Engineer: The target is the bacterial ribonuclease P protein component.

Target sequence: MLKGGQDSLSKFTRTSRLKTKQEFQFVFAKPGKVAHKYLLALYRPNERSHARLGIIVGKHHIKTAVARNQLRRVIRESFRHHQEALKGLDIIVLVRSECTSLLRSLQGKKILRDDIGNLWQALIKCSRLS

Starting minibinder: QELSREEFKELFRSEGFSPEALGFIDQFVDSAFRIRKEKRESGDEEAAEREFKENAALFLEVLKALDQ

Predicted starting complex, target first:
Amino acid sequence: MLKGGQDSLSKFTRTSRLKTKQEFQFVFAKPGKVAHKYLLALYRPNERSHARLGIIVGKHHIKTAVARNQLRRVIRESFRHHQEALKGLDIIVLVRSECTSLLRSLQGKKILRDDIGNLWQALIKCSRLS
Amino acid sequence: QELSREEFKELFRSEGFSPEALGFIDQFVDSAFRIRKEKRESGDEEAAEREFKENAALFLEVLKALDQ
Repeated sequence: MLKGGQDSLSKFTRTSRLKTKQEFQFVFAKPGKVAHKYLLALYRPNERSHARLGIIVGKHHIKTAVARNQLRRVIRESFRHHQEALKGLDIIVLVRSECTSLLRSLQGKKILRDDIGNLWQALIKCSRLS
Repeated sequence: QELSREEFKELFRSEGFSPEALGFIDQFVDSAFRIRKEKRESGDEEAAEREFKENAALFLEVLKALDQ
């Protein structure tokens, strides 16, 4: 049984995350910026074939680990759906304290998801103007 | 009136950040100063100063979020 396939380069979840201090420092050294009410994004072109994402959720703002992990999951899921359009950017998303009020209701969660989508669109637009 | 690079680092250190957040201060301040110098060399002093203030405020917000 012969089964061969040359796949094009594909992104793995691990290779699409910023994890190390050095990876975060790369973005911080020369950041583009998009600030929304609930989220702040820093970005930098990475000269790779794919996008990478780091997420900062402060304990002082989002008190429980469950809530922090929920926010990370929502942001990562949205990023995955936009990953092709974001390719070539290293992105750090900071969750702002205003997000706390959104987690208490279904409507607030919808507002958050919409704001995340708008964040990606703004990033795409700003990165093309540099 | 203008703070030096080391005076800015000390300003950030005096905020009482955790060890994890403190580890970013030198790089944040050095980056903000480097970006300002590069923009000044292009001849736009007002844009350089505006961007420096924006970057300093941004890095402070990041440090507060990292402060766990």

Analyst: All structures and binding effects discussed here are computed predictions, not measurements.

Engineer: Binder F24 touches target K21, F24, Q25 and F28, while binder V62 touches target F28 and L94. Is F24->Y + V62->I predicted to bind more strongly?

Analyst: No, it appears comparable, so the parent stays. Y24 loses target F24, I62 keeps valine's partners, and binder Q27 gains a hydrogen bond to target Q25. These conservative mutations seem tolerated together.

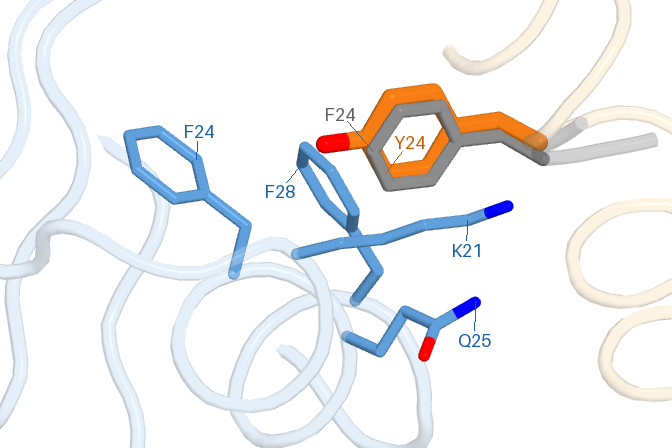
F24->Y beside target K21, F24, Q25 and F28, with the old side chain gray, the new one orange and target residues blue. Only one of the repeated predictions is pictured each time, with dashes for its possible hydrogen bonds; the discussion ignores those that don't recur across predictions.

Engineer: Binder L66 rests on target I56, and binder D67's backbone hydrogen-bonds to target H60. What does L66->K + D67->G do to binding?

Analyst: Predicted binding weakens, with no reliable placement of the binder. Lysine may put a charge against a hydrophobic patch, and glycine may loosen the tail.

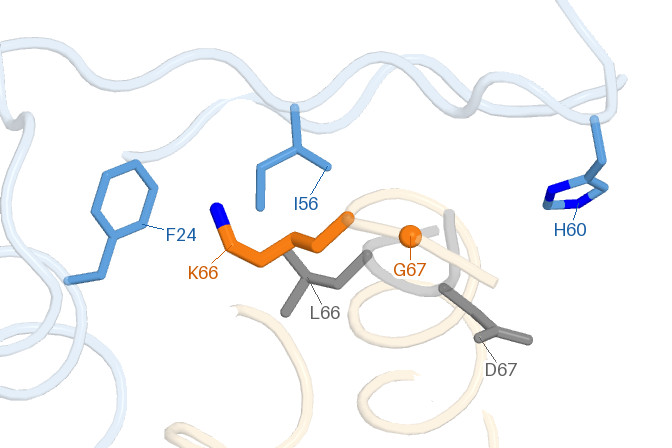
L66->K + D67->G beside target F24, I56 and H60.

Engineer: In helix 2, binder F28 meets target F28, and binder S31 grazes target F28 and A29. How does F28->W + S31->I stack up against the parent?

Analyst: Far behind in predicted binding. The bound arrangement is uncertain, but the larger side chains may crowd target F28.

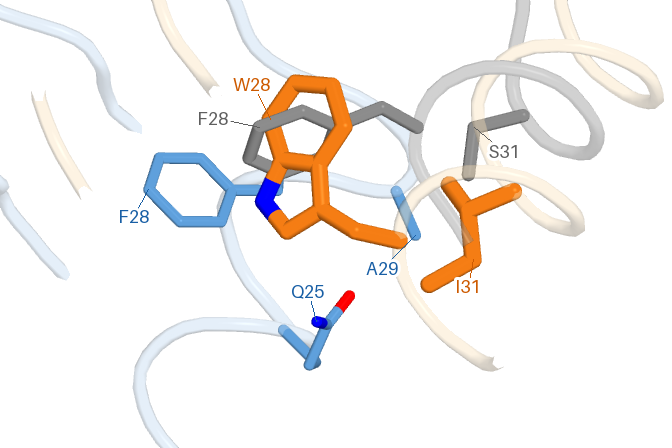
F28->W + S31->I beside target Q25, F28 and A29.

Engineer: Binder E20 has no lasting target contact, while binder F28 lies against target F28. How does E20->G + F28->M bind compared with the parent?

Analyst: Much more tightly, by prediction, and it becomes the parent. G20 stays off the target, and M28 still meets target F28. Flexible methionine may fit that ring better, though either mutation could be responsible.

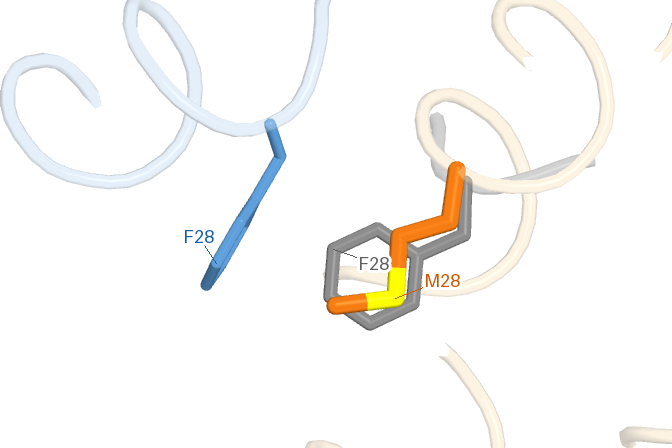
F28->M beside target F28.

Engineer: In helix 3, binder V62 contacts target F28 and L94, and binder L66 contacts target I56. Is V62->M + L66->I likely to reinforce the interaction?

Analyst: No, it is predicted to undermine it. M62 adds target L40 and L42, and I66 adds target F28. However, binder F59 leaves that ring and binder Q27 loses its hydrogen bond to the target backbone, so the new packing may displace existing contacts.

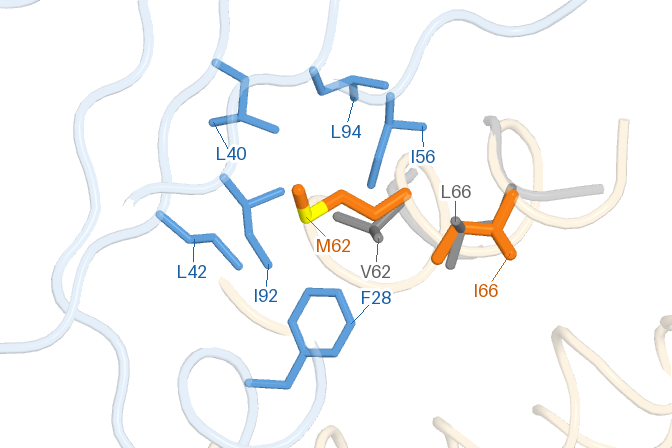
V62->M + L66->I beside target F28, L40, L42, I56 and L94.

Engineer: Binder F24 sits among target K21, F24, Q25 and F28. Binder Q27, A65 and L66 touch target Q25, L94 and I56, respectively. Is F24->Y + Q27->K + A65->W + L66->F predicted to bind more strongly?

Analyst: No, it appears far weaker, without a dependable docking position. Y24 is tolerated in an earlier candidate, so suspicion falls on the bulky rings in helix 3 or on lysine facing a positively charged target.

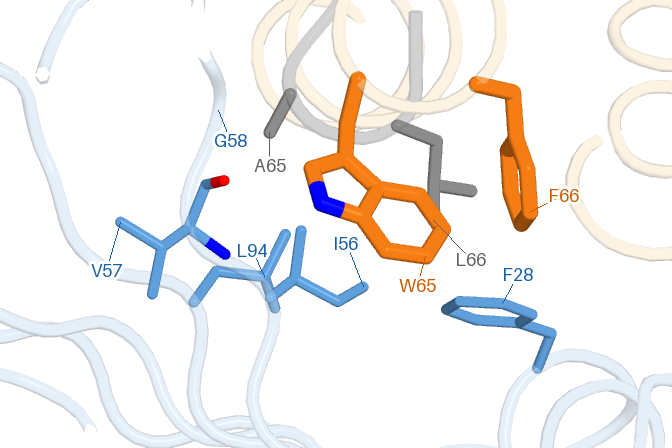
A65->W + L66->F beside target F28, I56 and L94.

Engineer: F24->V + D67->K replaces that same binder ring and a loop residue that brushes target H60. What is the consequence for binding?

Analyst: Computed binding becomes much weaker, and the new contacts are uncertain. Valine is probably too short to cover the surface that phenylalanine or tyrosine spans, though the charge reversal could also hurt.

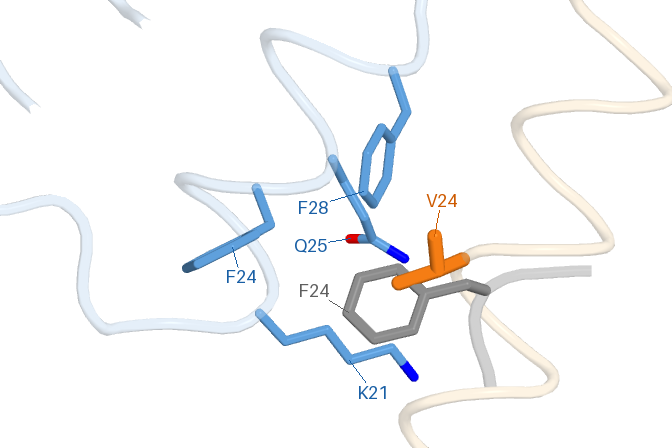
F24->V overlaid on the parent's pose, beside target K21, F24, Q25 and F28.

Engineer: Binder L58 nestles against target K33, L40 and L42, and binder L66 against target I56. Where does L58->F + L66->W stand against the parent?

Analyst: Far behind in the predictions. F58 loses target L40, W66 adds target F24 and F28, and the binder shifts. The rings may be too large for helix 3 to sit as before.

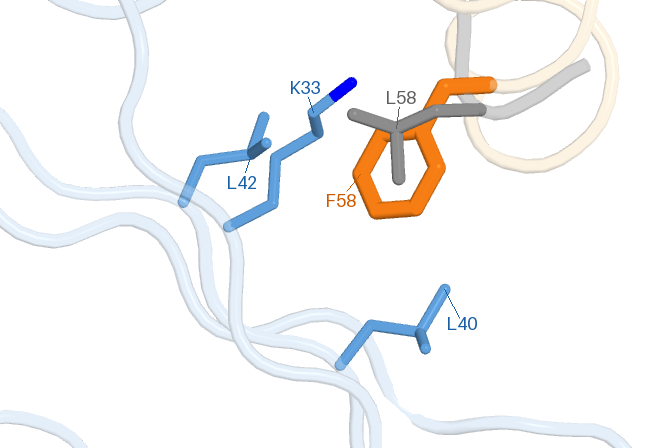
L58->F beside target K33, L40 and L42.

Engineer: Binder Q27 hydrogen-bonds to target Q25's backbone, and binder E61 forms a salt bridge with target R96. Describe how Q27->E + E61->A binds relative to the parent.

Analyst: Modelled binding is much weaker, with no trustworthy geometry. Alanine cannot form the salt bridge, and glutamate cannot donate a hydrogen bond as glutamine does, so both may contribute.

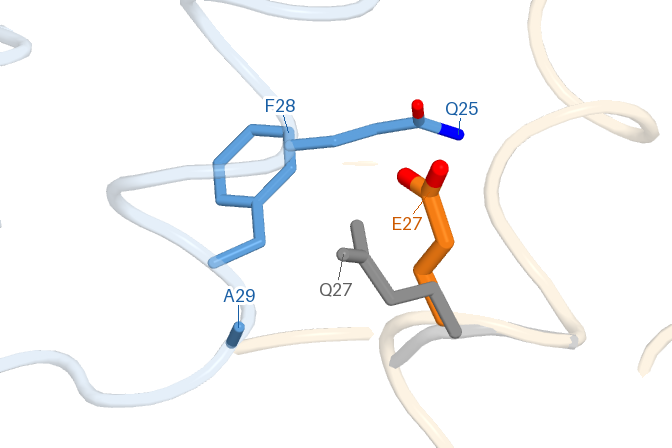
Q27->E overlaid on the parent's pose, beside target Q25, F28 and A29.

Engineer: Binder S31 and N55 hydrogen-bond to target A29 and K33, respectively, while binder V62 and L66 cover target F28, L94 and I56. Is S31->E + N55->L + V62->A + L66->F likely to strengthen the interaction?

Analyst: No, it is expected to undermine it severely, and no clear binding mode emerges. Polar bonds and hydrophobic fit may suffer together.

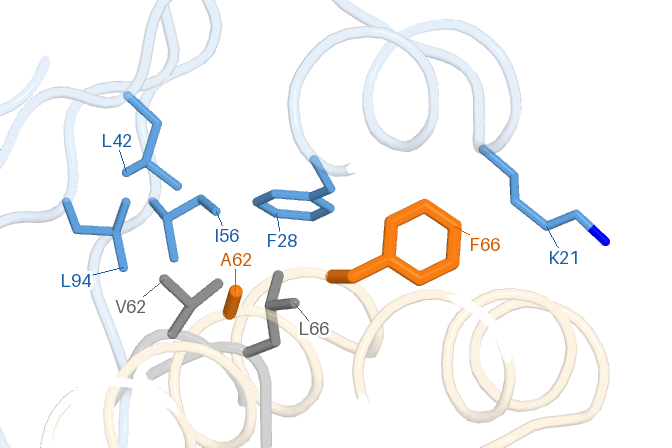
V62->A + L66->F beside target F28, L42, I56 and L94.

Engineer: Binder V62 touches target F28 and L94, and binder K64 skims target H60. Is V62->F + K64->N predicted to bind more strongly?

Analyst: No, it appears weaker. F62 additionally reaches target L40, L42, I56 and I92, while N64 has no stable partner. The broader packing doesn't explain the loss, though the ring may fit with strain.

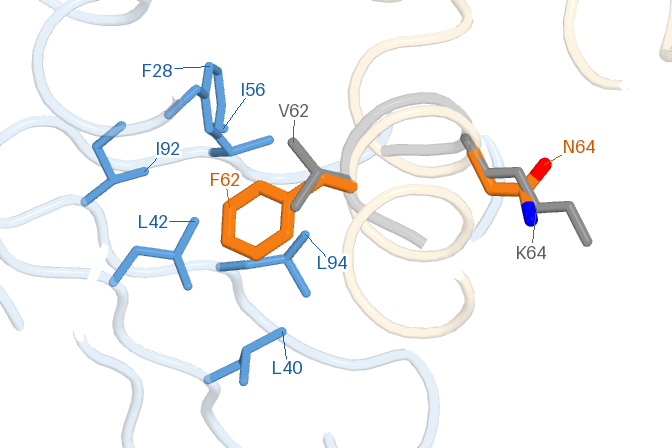
V62->F + K64->N beside target F28, L40, L42, I56, I92 and L94.

Engineer: Binder G23's backbone hydrogen-bonds to target K21, and binder V62 meets target F28 and L94. What effect does G23->N + V62->L have?

Analyst: Predicted binding weakens sharply. N23 only grazes target K21 and Q25, and L62 loses target F28. Binder Q27 and R34 also lose hydrogen bonds to the target backbone, suggesting that helix 2 sits less snugly.

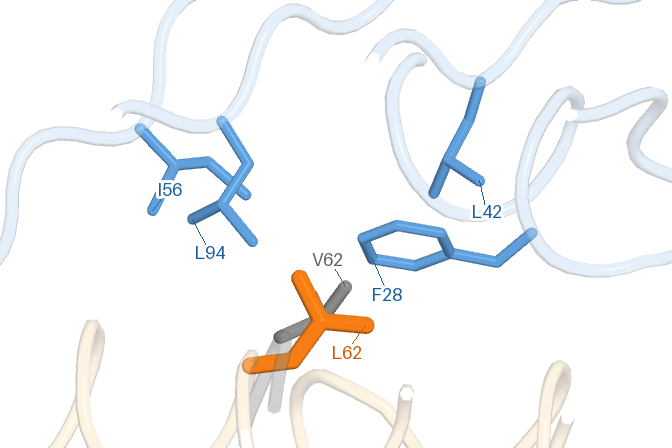
V62->L beside target F28, L42, I56 and L94.

Engineer: Binder D26 has no regular target partner, and binder M28 touches target F28. How does D26->P + M28->L stack up?

Analyst: Ahead in predicted binding, making it the parent. P26 stays off the target, L28 keeps target F28, and binder L66 now reaches that ring too, although binder G23 and Q27 lose hydrogen bonds. Leucine may fit more neatly. Proline usually strains a helix, and the contacts don't reveal its role.

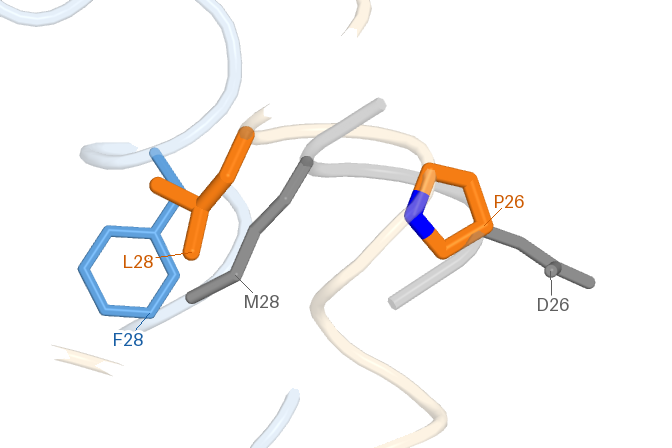
D26->P + M28->L with target F28.

Engineer: Binder Q27 touches target Q25, F28 and A29, and binder L28 shares that ring. Binder S31 hydrogen-bonds to the backbone of target F28 and A29, and binder I35 brushes target P31. How does Q27->E + L28->P + S31->Q + I35->V bind by comparison?

Analyst: Far more weakly in the prediction, with its placement unresolved. Another proline may distort helix 2, and glutamine may be too long to reproduce serine's bonds.

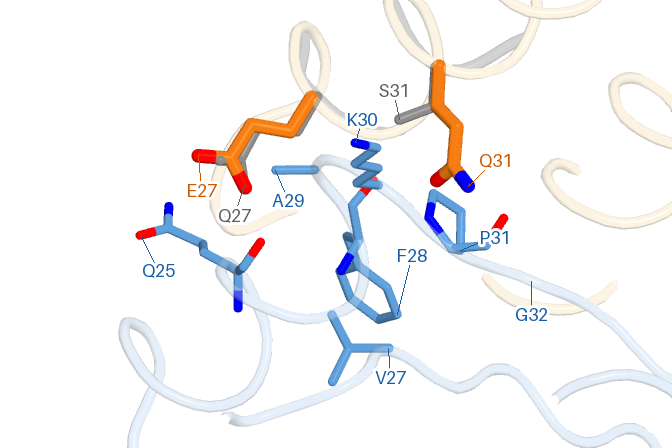
Q27->E + S31->Q overlaid on the parent's pose, beside target Q25, F28, A29 and P31.

Engineer: S31->H + E51->L replaces that backbone-bonding serine and the binder glutamate that forms a salt bridge with target K33. Is the interaction likely to be reinforced?

Analyst: No, it is predicted to suffer greatly. H31 leans on target K30 and P31 without serine's hydrogen bonds, and L51 makes no lasting contact. Losing either polar attachment could account for this.

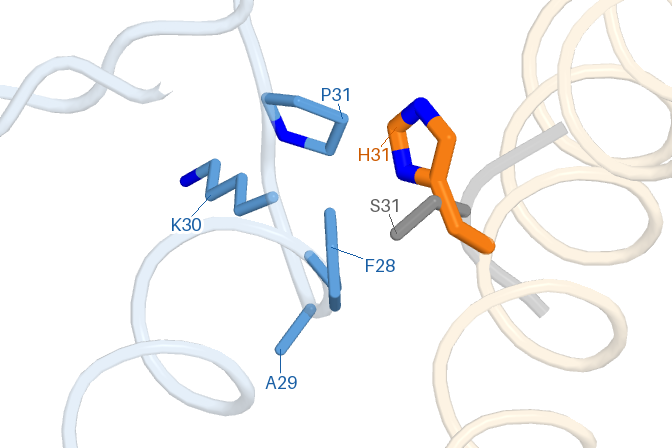
S31->H beside target F28, A29, K30 and P31.

Engineer: Binder Q27 lies along target Q25, F28 and A29, and binder L58 on target K33 and L40. Binder E51 and E61 pair with target K33 and R96. Is Q27->G + E51->A + L58->I + E61->A predicted to bind more strongly?

Analyst: No, it appears weaker. I58 adds target L42, but the salt bridges vanish and G27 scarcely reaches target Q25. Those losses probably outweigh the added packing.

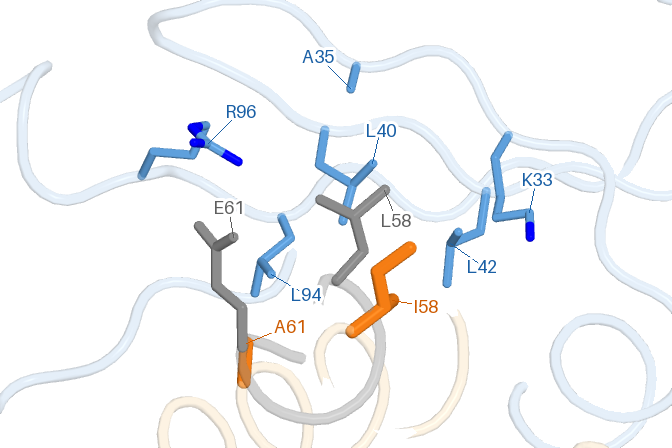
L58->I + E61->A beside target K33, L40, L42, L94 and R96.

Engineer: Binder L28 and L66 both touch target F28, and L66 also meets target I56. What follows from L28->F + L66->M?

Analyst: Computed binding becomes much weaker. Both positions keep their partners, and binder Q27 regains its hydrogen bond to target Q25, so contacts don't explain it. Side-chain shape may matter.

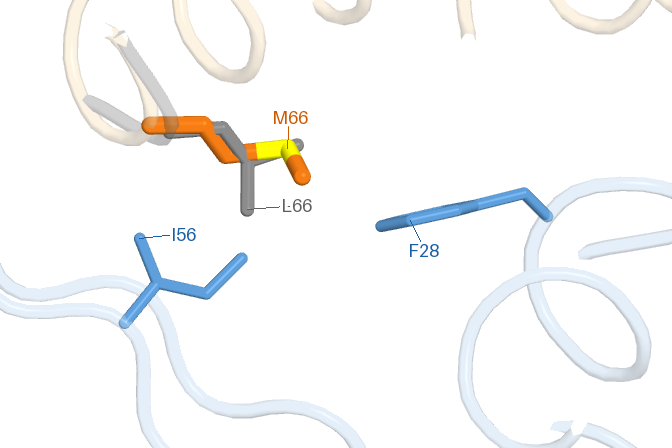
L66->M beside target F28 and I56.

Engineer: Binder S18, in a loop, has no steady partner, and binder G23 grazes target K21 and Q25. Binder Q27 touches target Q25, F28 and A29, and binder V62 touches target F28 and L94. How does S18->N + G23->S + Q27->V + V62->I compare with the parent?

Analyst: It comes out ahead in predicted binding and is carried forward. N18 remains free, S23 hydrogen-bonds to target K21, and V27 covers target F28 and A29. I62 keeps target F28 and trades target L94 for L40 and L42. The hydrogen bond and compact hydrophobic packing may both help, but no mutation is isolated.

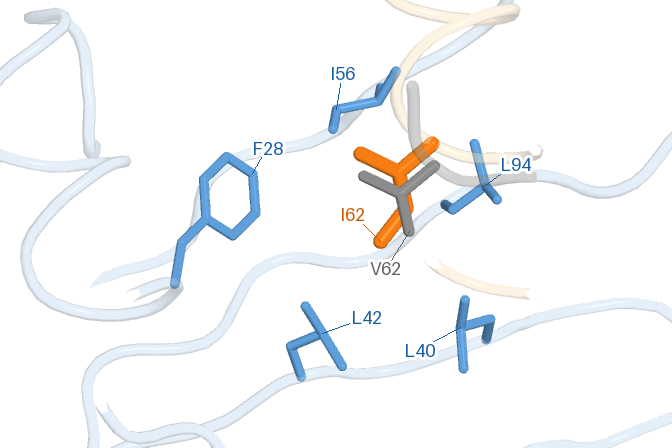
V62->I beside target F28, L40, L42, I56 and L94.

Engineer: Which candidate is best overall?

Analyst: That one, predicted to bind far better than the start. It carries S18->N + E20->G + G23->S + D26->P + Q27->V + F28->L + V62->I.

Final sequence: QELSREEFKELFRSEGFNPGALSFIPVLVDSAFRIRKEKRESGDEEAAEREFKENAALFLEILKALDQ

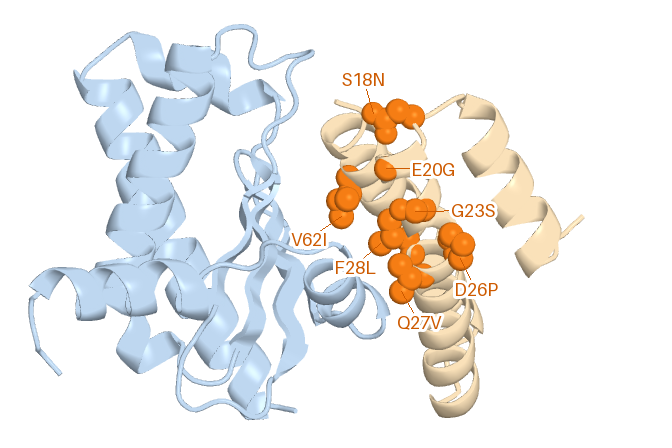
The final complex, with the target pale blue, the binder pale orange and side chains that differ from the start as orange spheres.

Engineer: What does this target want from a binder?

Analyst: The predictions favor closely fitted hydrophobic side chains around target F28 and over the strand residues L40, L42, I56 and L94. On the binder, that means an aromatic at 24, leucine or methionine at 28, leucine at 58 and 66, and beta-branched valine or isoleucine at 62. Valine also suits 27.

Around that core, they favor binder S23 bonding to target K21, a small serine at 31 and R34 bonding to the target backbone, binder E51 and N55 engaging target K33, and binder E61 pairing with target R96.

They disfavor aromatics at binder 28, 58, 62 or 66, larger residues at 31, charges at 27 or 66, and loss of the salt bridges. Every candidate combines mutations, so these preferences are inferences, and extra contacts alone do not ensure stronger predicted binding.